# Editing a nanobody against a Burkholderia SnoaL-like polyketide cyclase

The target was a SnoaL-like polyketide cyclase from Burkholderia, or possibly one domain of it.

Target sequence: MEDTMIAVVRSLYTDVFDTGNCPAVNNHYHDDAVCHFNGKDLSVESLKSSMRDFVAAHSDIRTTIESVFASGDRTFARLVRDVTEKESGRSRRINIMVEKRFVGDKVKELWFMVDDDQYRNTWAR

Starting nanobody: QLQLVESGGGLVQAGGSMRLSCAASRNLDNFYVGWHRQAPGKQRELVAKIEDDDTNYADSVKGRFTISRDNTKNTVYLQMNSLKVEDTAVYYCAAQPEIFFVLYWGQGTQVTVSS

Folding the sequences together gives this model.
Amino acid sequence: MEDTMIAVVRSLYTDVFDTGNCPAVNNHYHDDAVCHFNGKDLSVESLKSSMRDFVAAHSDIRTTIESVFASGDRTFARLVRDVTEKESGRSRRINIMVEKRFVGDKVKELWFMVDDDQYRNTWAR
Amino acid sequence: QLQLVESGGGLVQAGGSMRLSCAASRNLDNFYVGWHRQAPGKQRELVAKIEDDDTNYADSVKGRFTISRDNTKNTVYLQMNSLKVEDTAVYYCAAQPEIFFVLYWGQGTQVTVSS
Repeated sequence: MEDTMIAVVRSLYTDVFDTGNCPAVNNHYHDDAVCHFNGKDLSVESLKSSMRDFVAAHSDIRTTIESVFASGDRTFARLVRDVTEKESGRSRRINIMVEKRFVGDKVKELWFMVDDDQYRNTWAR
Repeated sequence: QLQLVESGGGLVQAGGSMRLSCAASRNLDNFYVGWHRQAPGKQRELVAKIEDDDTNYADSVKGRFTISRDNTKNTVYLQMNSLKVEDTAVYYCAAQPEIFFVLYWGQGTQVTVSS
């Protein structure tokens, strides 16, 4: 059970996000899964749309899982994502913490906390 | 992908008013939206933004500029009043999804304020 959930987490970040294989997200998320991003509630459709935009705008996407563990029906992961912006050629590093709750072998709910300093500096200033 | 197209720029006398529009190629639900500007020889700077229901303005434009949006028309607006020569710049519409930090820019529209 816990080993299966950790395997799903590794697949999502190394095989789905890093390769841009967005349709494979459907294999791991319930249709009615809920995403919480920095305290904001989002649907799976919003998550998929934003993932497609992200993958389209970046090259050299590499997710490193710094730690991952499971307890009960939950996983916790600390990730570092390195990307290159296609338009500017600029590289940046994104720090991510994510909790996922599973029902069966699929994600039903997830909580992202994401820190992207370059975004904050450009957008906020 | 999201495309943003600005319109409404041009020449205006100091003390005048102008309204900029930004048409988006798709719905802007779950996007933060804003306006930036770049004067010749200066860095691009934030002018105004909307994050959810919160608006923020650069100090130099507070009380003179108003950002708004109409999500049913996929459009963002910047109403600029009491224009000054120092407001002369290329104005850029910007949008960013609330997740997966991707920042989209329009091509820009020139605003020129003459004394």

The site on the target combined a hydrophobic patch (F17, F37, L42, L47, M51, F54), neighboring polar residues (K40, S49, S50, D53) and a C-terminal helix bearing Y119, T122 and W123. All structures and outcomes here were computed, and none was measured by experiment.

Each variant was made from the best design so far, the incumbent, and compared with it. Numbering runs sequentially along each chain and follows no antibody scheme. Edited residues always belong to the binder.

## E98I/F101G

In CDR3, E98 formed a salt bridge with target K40, while F101 lay against target F37, V114, D116 and Y119. Modeling suggested that the edited binder retained about the same affinity, and the starting design remained the incumbent. I98 met target F37 and K40, whereas G101 made only glancing contacts. The new packing may have offset the lost ring.

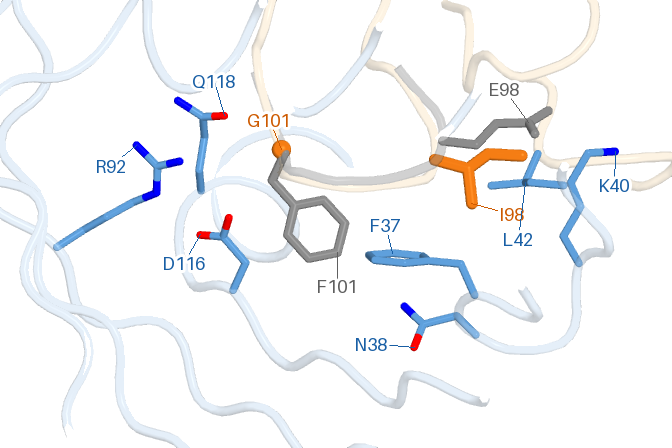
E98I and F101G near target F37, K40 and D116, with old side chains gray, new ones orange and target residues blue. These views use one predicted model apiece and draw its polar contacts as dashes; the text goes by what most predictions agree on, which may be fewer bonds.

## V33G/G34T/F101M

V33 and G34 in CDR1 only grazed target W123, and F101 reached between target F37 and Y119. These edits were predicted to make the nanobody bind worse and were dropped. No reliable pose emerged, so contacts could not explain the loss.

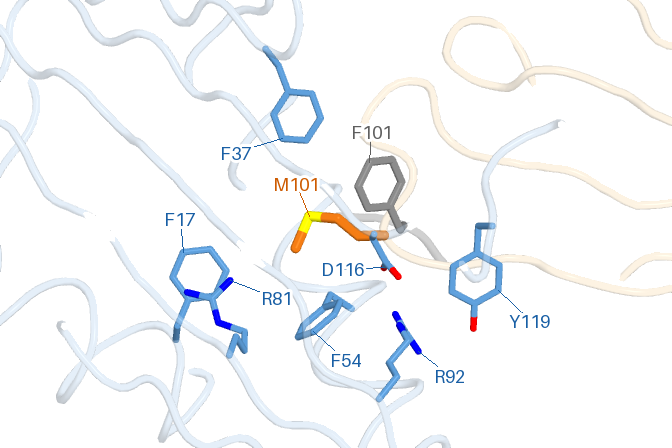
F101M among target F37, R92, D116 and Y119.

## G34Y/I99V

G34 sat at the edge of target W123, while I99 in CDR3 rested on target F37, L42 and S50. In this variant, the binder's predicted hold was weaker, and the incumbent stayed. The binding geometry was uncertain, but tyrosine may have crowded its neighbors, or the shorter valine may have covered less of the patch.

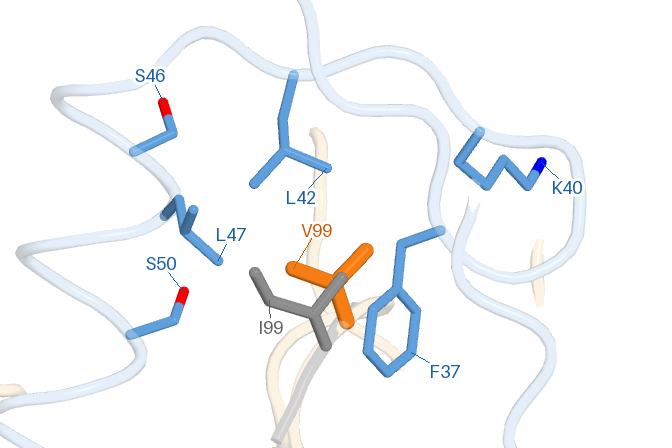
I99V beside target F37, L42 and S50.

## G34I/E51I

Both positions bordered target W123, which G34 brushed and E51 in CDR2 hydrogen-bonded. With the edits applied, computed binding was reduced, and neither was kept. The complex could not be modeled with confidence, though isoleucine's side chain cannot replace glutamate's hydrogen bond.

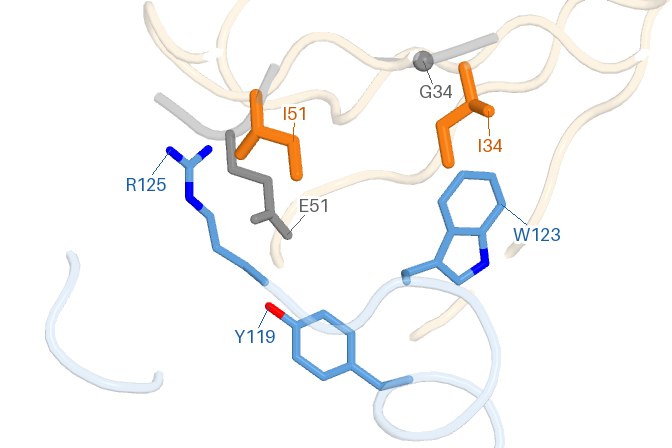
G34I and E51I near target Y119, W123 and R125.

## E98D/F100R

E98 paired with target K40, and F100 nestled among target F17, L47, S50, M51 and F54. With these edits in place, the target was predicted to be engaged about as well as by the incumbent, which was retained. D98 preserved the salt bridge. R100 still touched target S50, hydrogen-bonded to S49 and formed a salt bridge with D53, suggesting that polar contacts could compensate for lost hydrophobic ones.

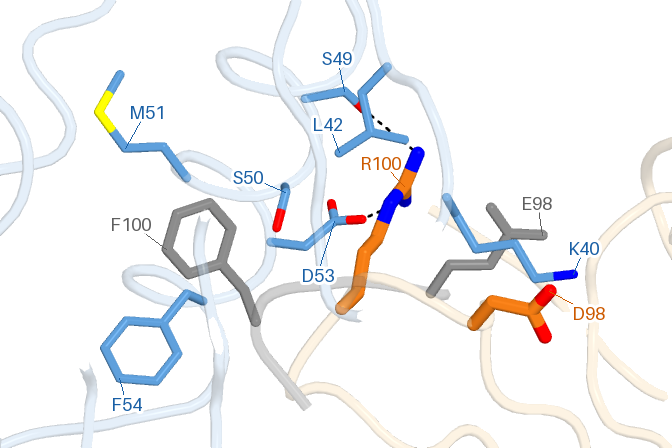
E98D and F100R with target K40, S49, S50 and D53.

## I99L/F101G

I99 and F101 both leaned on target F37, with I99 also reaching L42 and S50. The forecast was that recognition would deteriorate with these edits, so they were discarded. No dependable pose was found. Because F101G had been tolerated alongside E98I, either leucine fitted poorly or removing the ring required compensation.

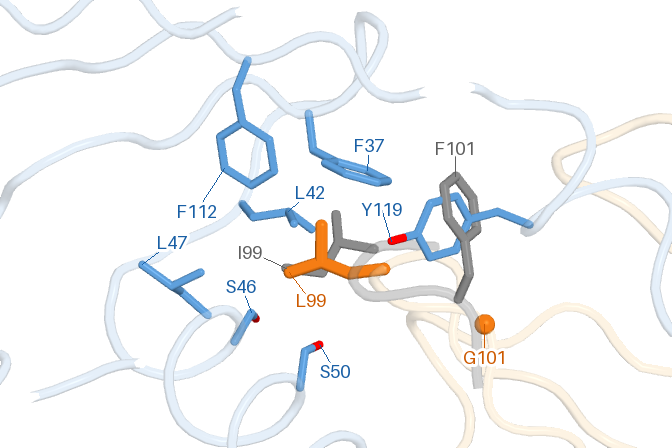
I99L and F101G near target F37, L42 and Y119.

## G34R/F101K

G34 skimmed target W123, and F101 contacted a largely nonpolar surface including target F37, V114 and Y119. Modeling suggested that the binder lost affinity upon these edits, and the incumbent stood. Its placement was unresolved, but two long, charged side chains may have been costly to bury.

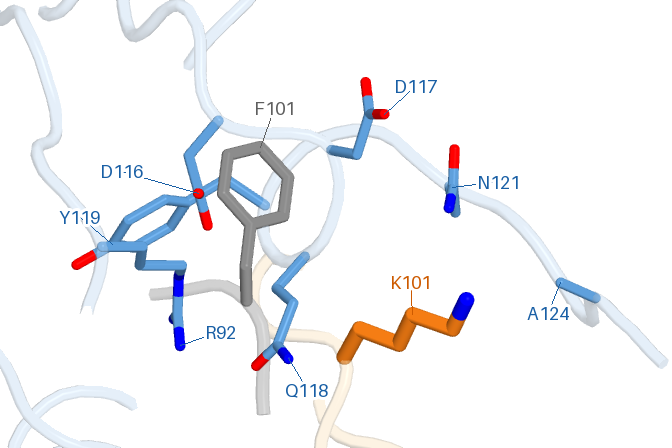
F101K beside target R92, D116 and Y119.

## G34L/F100H

G34 lay just within reach of target W123, while F100 occupied the hydrophobic patch. The pair was predicted to make the nanobody bind worse and was set aside. There was no trustworthy structure to inspect, although the earlier tolerance of F100R cast more suspicion on G34L.

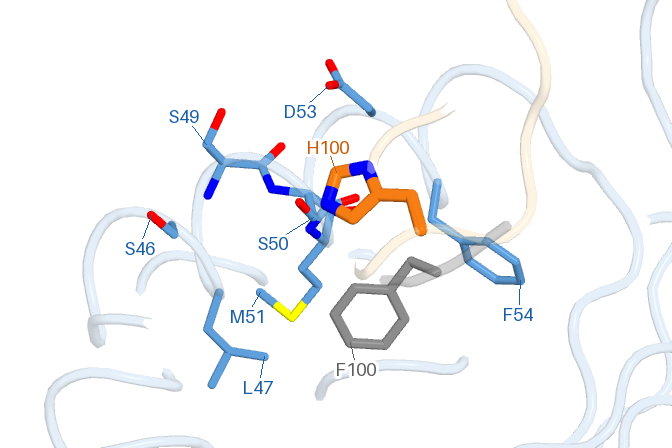
F100H, overlaid on the incumbent's pose, near target L47, S50, M51 and F54.

## G34K/L103F

G34 scarcely met target W123, whereas L103 in CDR3 pressed against both T122 and W123. In this variant, the modeled hold was weaker and the pose uncertain, so the incumbent stayed. Every replacement of G34 had now accompanied a loss. That suggested little room for a side chain, though no variant changed G34 alone.

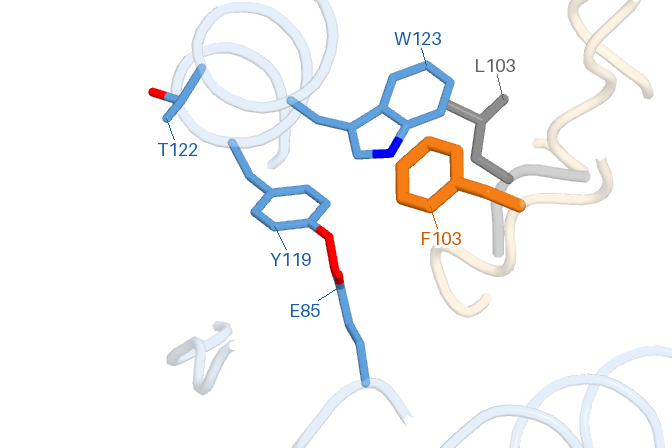
L103F near target Y119, T122 and W123.

## E51W/V102D

E51 hydrogen-bonded to target W123, and V102 in CDR3 rested on target F54. With both edits applied, binding was expected to be reduced, and they were dropped. No convincing pose resulted. Plausible causes were the bulk of tryptophan, or an aspartate placed against target F54 and near the like-charged D53.

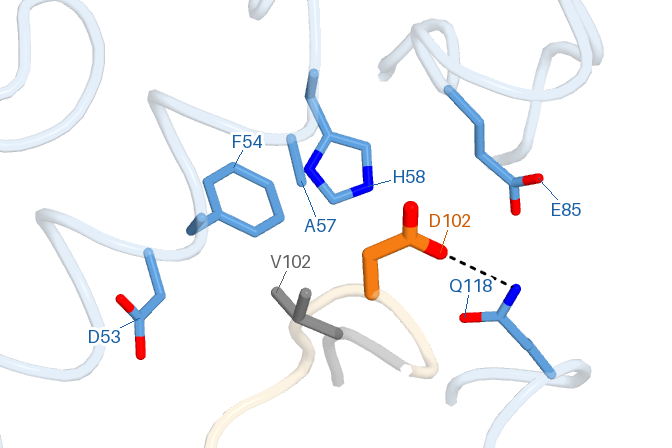
V102D beside target D53, F54 and A57.

## V33T/E98I

V33 lightly touched target W123, and E98 held its salt bridge to target K40. With these edits in place, the target was predicted to be engaged better, and the variant became the incumbent.

T33 remained peripheral, while I98 spread across target F37, K40 and L42. Binder H36 and D52 gained packing against target T122 and K40, respectively, although binder L103 lost it against W123. Isoleucine probably suited the nonpolar surface around the lysine's stem, but its contribution was not separated from that of V33T.

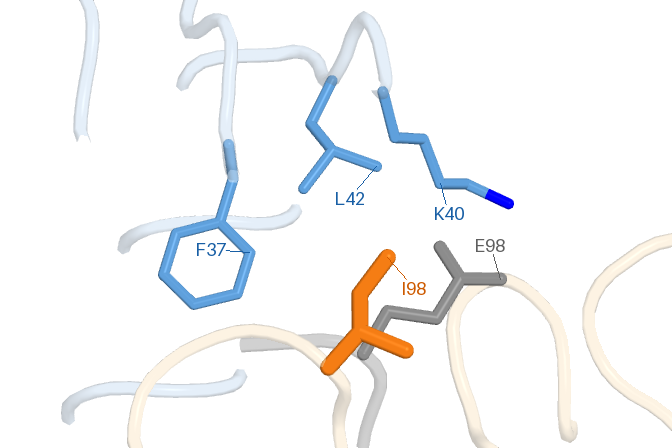
E98I with target F37, K40 and L42.

## N30I/A95Y

N30 in CDR1 touched target L42 and hydrogen-bonded to S46, while A95 in CDR3 grazed target W123. Recognition was predicted to deteriorate should these edits be made, so neither was kept. The pose was unreliable. Losing a polar partner for target S46, or crowding the base of CDR3, may have been responsible.

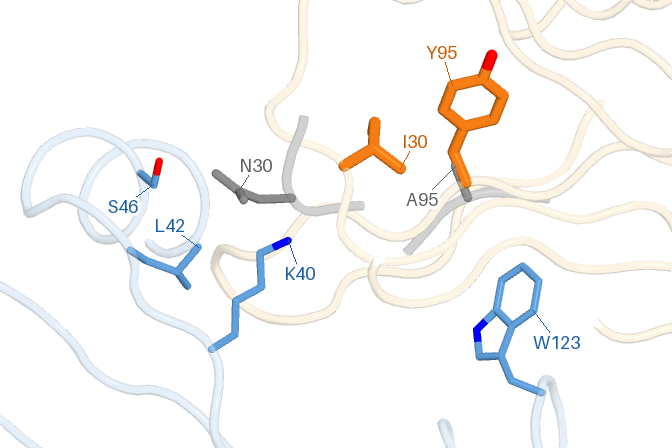
N30I and A95Y, overlaid on the incumbent's pose, near target L42, S46 and W123.

## N30D/P97R/F101G

N30 contacted target L42 and S46, P97 only brushed target S50 and D53, and F101 still lay against target F37, V114, D116 and Y119. Modeling suggested that the binder gained affinity, and all three edits entered the incumbent.

D30 kept the hydrogen bond to target S46. R97 extended along target S49 and S50 and formed a salt bridge with D53. G101 made little contact, but binder F100 now reached target F37. The new charge pair was a likely contributor, and glycine may have let the loop settle differently, though neither effect was isolated.

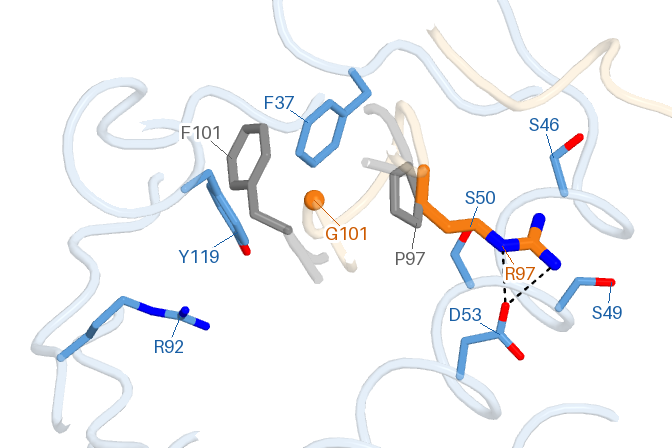
P97R and F101G near target S49, S50, D53 and Y119.

## I99L/V102I/L103M

I99 contacted target F37, L42, S46, L47 and S50. V102 met target D53, F54 and A57, and L103 met target T122 and W123. The edits were predicted to make the nanobody bind worse and were discarded.

L99 reached target C35 and F112 but lost the S46 contact and a backbone hydrogen bond to S50. I102 retained only target F54, while M103 kept its predecessor's partners. Since all three stayed hydrophobic, shape probably mattered, consistent with the earlier losses involving I99.

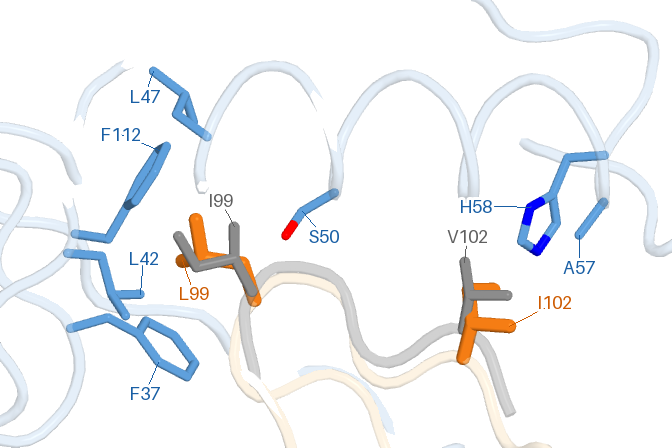
I99L and V102I among target F37, L42, S50, A57 and F112.

## A94V/R97Y/G101S

A94 in CDR3 touched target W123, R97 paired with target D53, and G101 skimmed target Y119. In this variant, the computed hold was weaker, and the incumbent stood. V94 still met target W123 and S101 reached Q118, but Y97 exchanged the salt bridge for a hydrogen bond. That exchange, along with reduced packing by binder I99 and F100, may explain the loss.

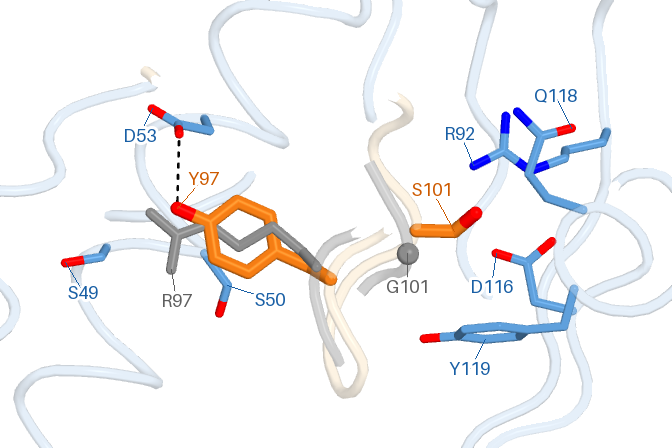
R97Y and G101S near target S49, S50, D53 and Q118.

## D54E/N56Y/R97H

Binder D54 and N56 in CDR2 had no stable target contacts, while R97 spanned target S49, S50 and D53. With the edits applied, predicted binding was reduced, and none was retained.

E54 stayed out of contact, and Y56 reached target R125. H97 hydrogen-bonded to target S49 and the S50 backbone but no longer paired with D53, and binder F100 lost target L47, S50 and M51. Histidine, shorter and mostly neutral, was probably a poor substitute for arginine.

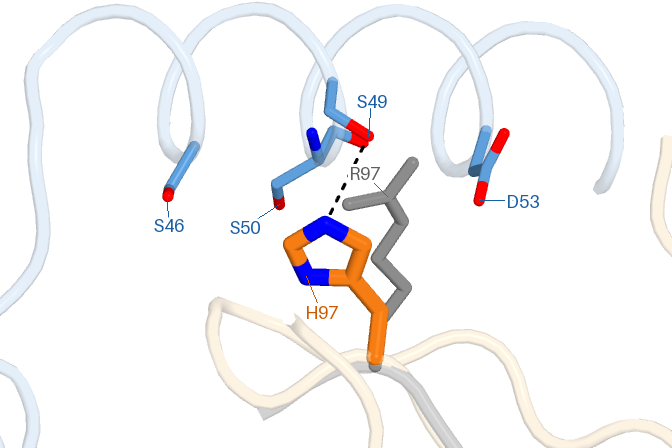
R97H beside target S49, S50 and D53.

## A94L/Q96D

A94 rested on target W123, while Q96 made only faint contact with target Y119, R120 and W123. With these edits in place, the target was predicted to be engaged better than by the incumbent, which this variant replaced.

Both new side chains lay against target W123, and D96 also hydrogen-bonded to it. Binder Y32 and E51 gained contacts with target Y119. The pair plausibly suited tryptophan's two characters, with leucine covering the nonpolar ring and aspartate accepting a bond from its NH.

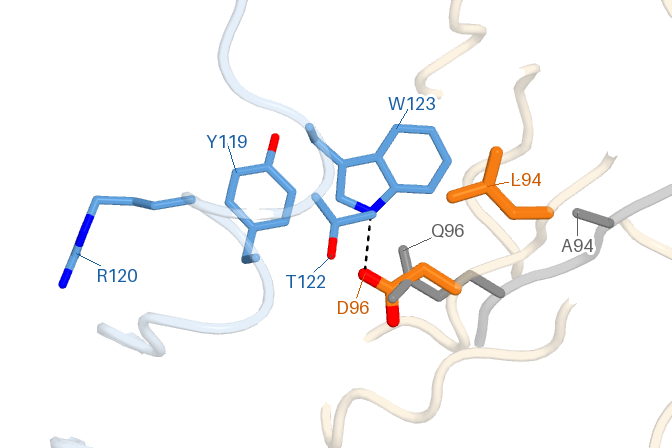
A94L and Q96D near target Y119, R120 and W123.

## L94A/L103A

L94 covered target W123, and L103 lay against target Q118 and T122. Recognition was expected to deteriorate with both shortened, so the leucines stayed. The alanines hardly reached the helix, and binder H36 and K49 lost hydrogen bonds to its backbone. A new salt bridge from binder D96 to target R120 apparently could not compensate.

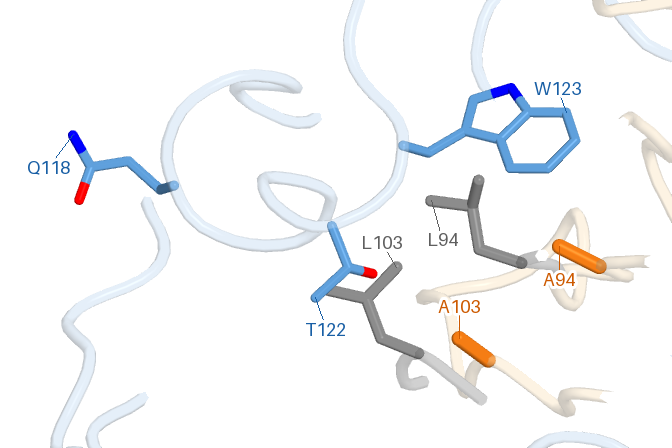
L94A and L103A with target Q118, T122 and W123.

## R97Y/I98L

R97 hydrogen-bonded to target S49 and paired with D53. I98 contacted target F37, K40 and L42 and made a backbone hydrogen bond to S50. Modeling suggested a large loss of affinity upon these edits, and they were rejected.

Y97 hydrogen-bonded to target D53 but gave up the salt bridge and S49, while L98 lost target F37 and the bond to S50. Binder E51 also lost target Y119. Weakening adjacent anchors may have unsettled the wider interface.

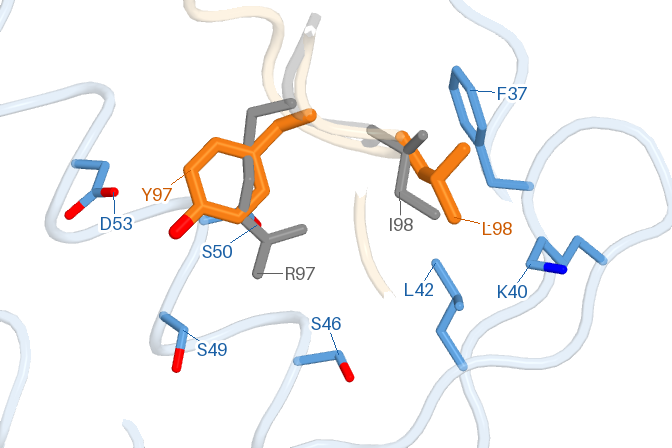
R97Y and I98L near target F37, L42, S49 and D53.

## The final design and what the target wants

The best design was the A94L/Q96D variant, carrying N30D/V33T/A94L/Q96D/P97R/E98I/F101G in all. It was predicted to bind far better than the start, with a confidently modeled interface.

Final sequence: QLQLVESGGGLVQAGGSMRLSCAASRNLDDFYTGWHRQAPGKQRELVAKIEDDDTNYADSVKGRFTISRDNTKNTVYLQMNSLKVEDTAVYYCLADRIIFGVLYWGQGTQVTVSS

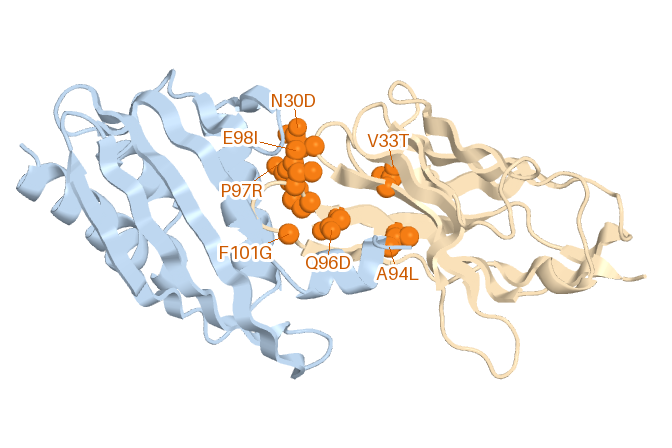
The final complex, with the target pale blue, the binder pale orange and side chains that differ from the start shown as orange spheres.

The predictions favored an interface carried mainly by CDR3. Binder I98, I99, F100 and V102 covered the hydrophobic patch, while the long, positive R97 reached target S49 and D53. At the target's C-terminal helix, they favored leucines at binder positions 94 and 103 and a short hydrogen-bond acceptor at 96, supported by binder Y32, H36, K49 and E51. Around the rim, binder R26, D30 and D52 supplied polar partners for target D53, S46 and K40, respectively. Position 101 needed no ring when I98 was present.

The predictions disfavored variants that added a side chain at binder G34, replaced R97 or E51, reshaped I99 or V102, or trimmed both leucines to alanine. Because edits always came in groups, these preferences remain inferences about the individual positions.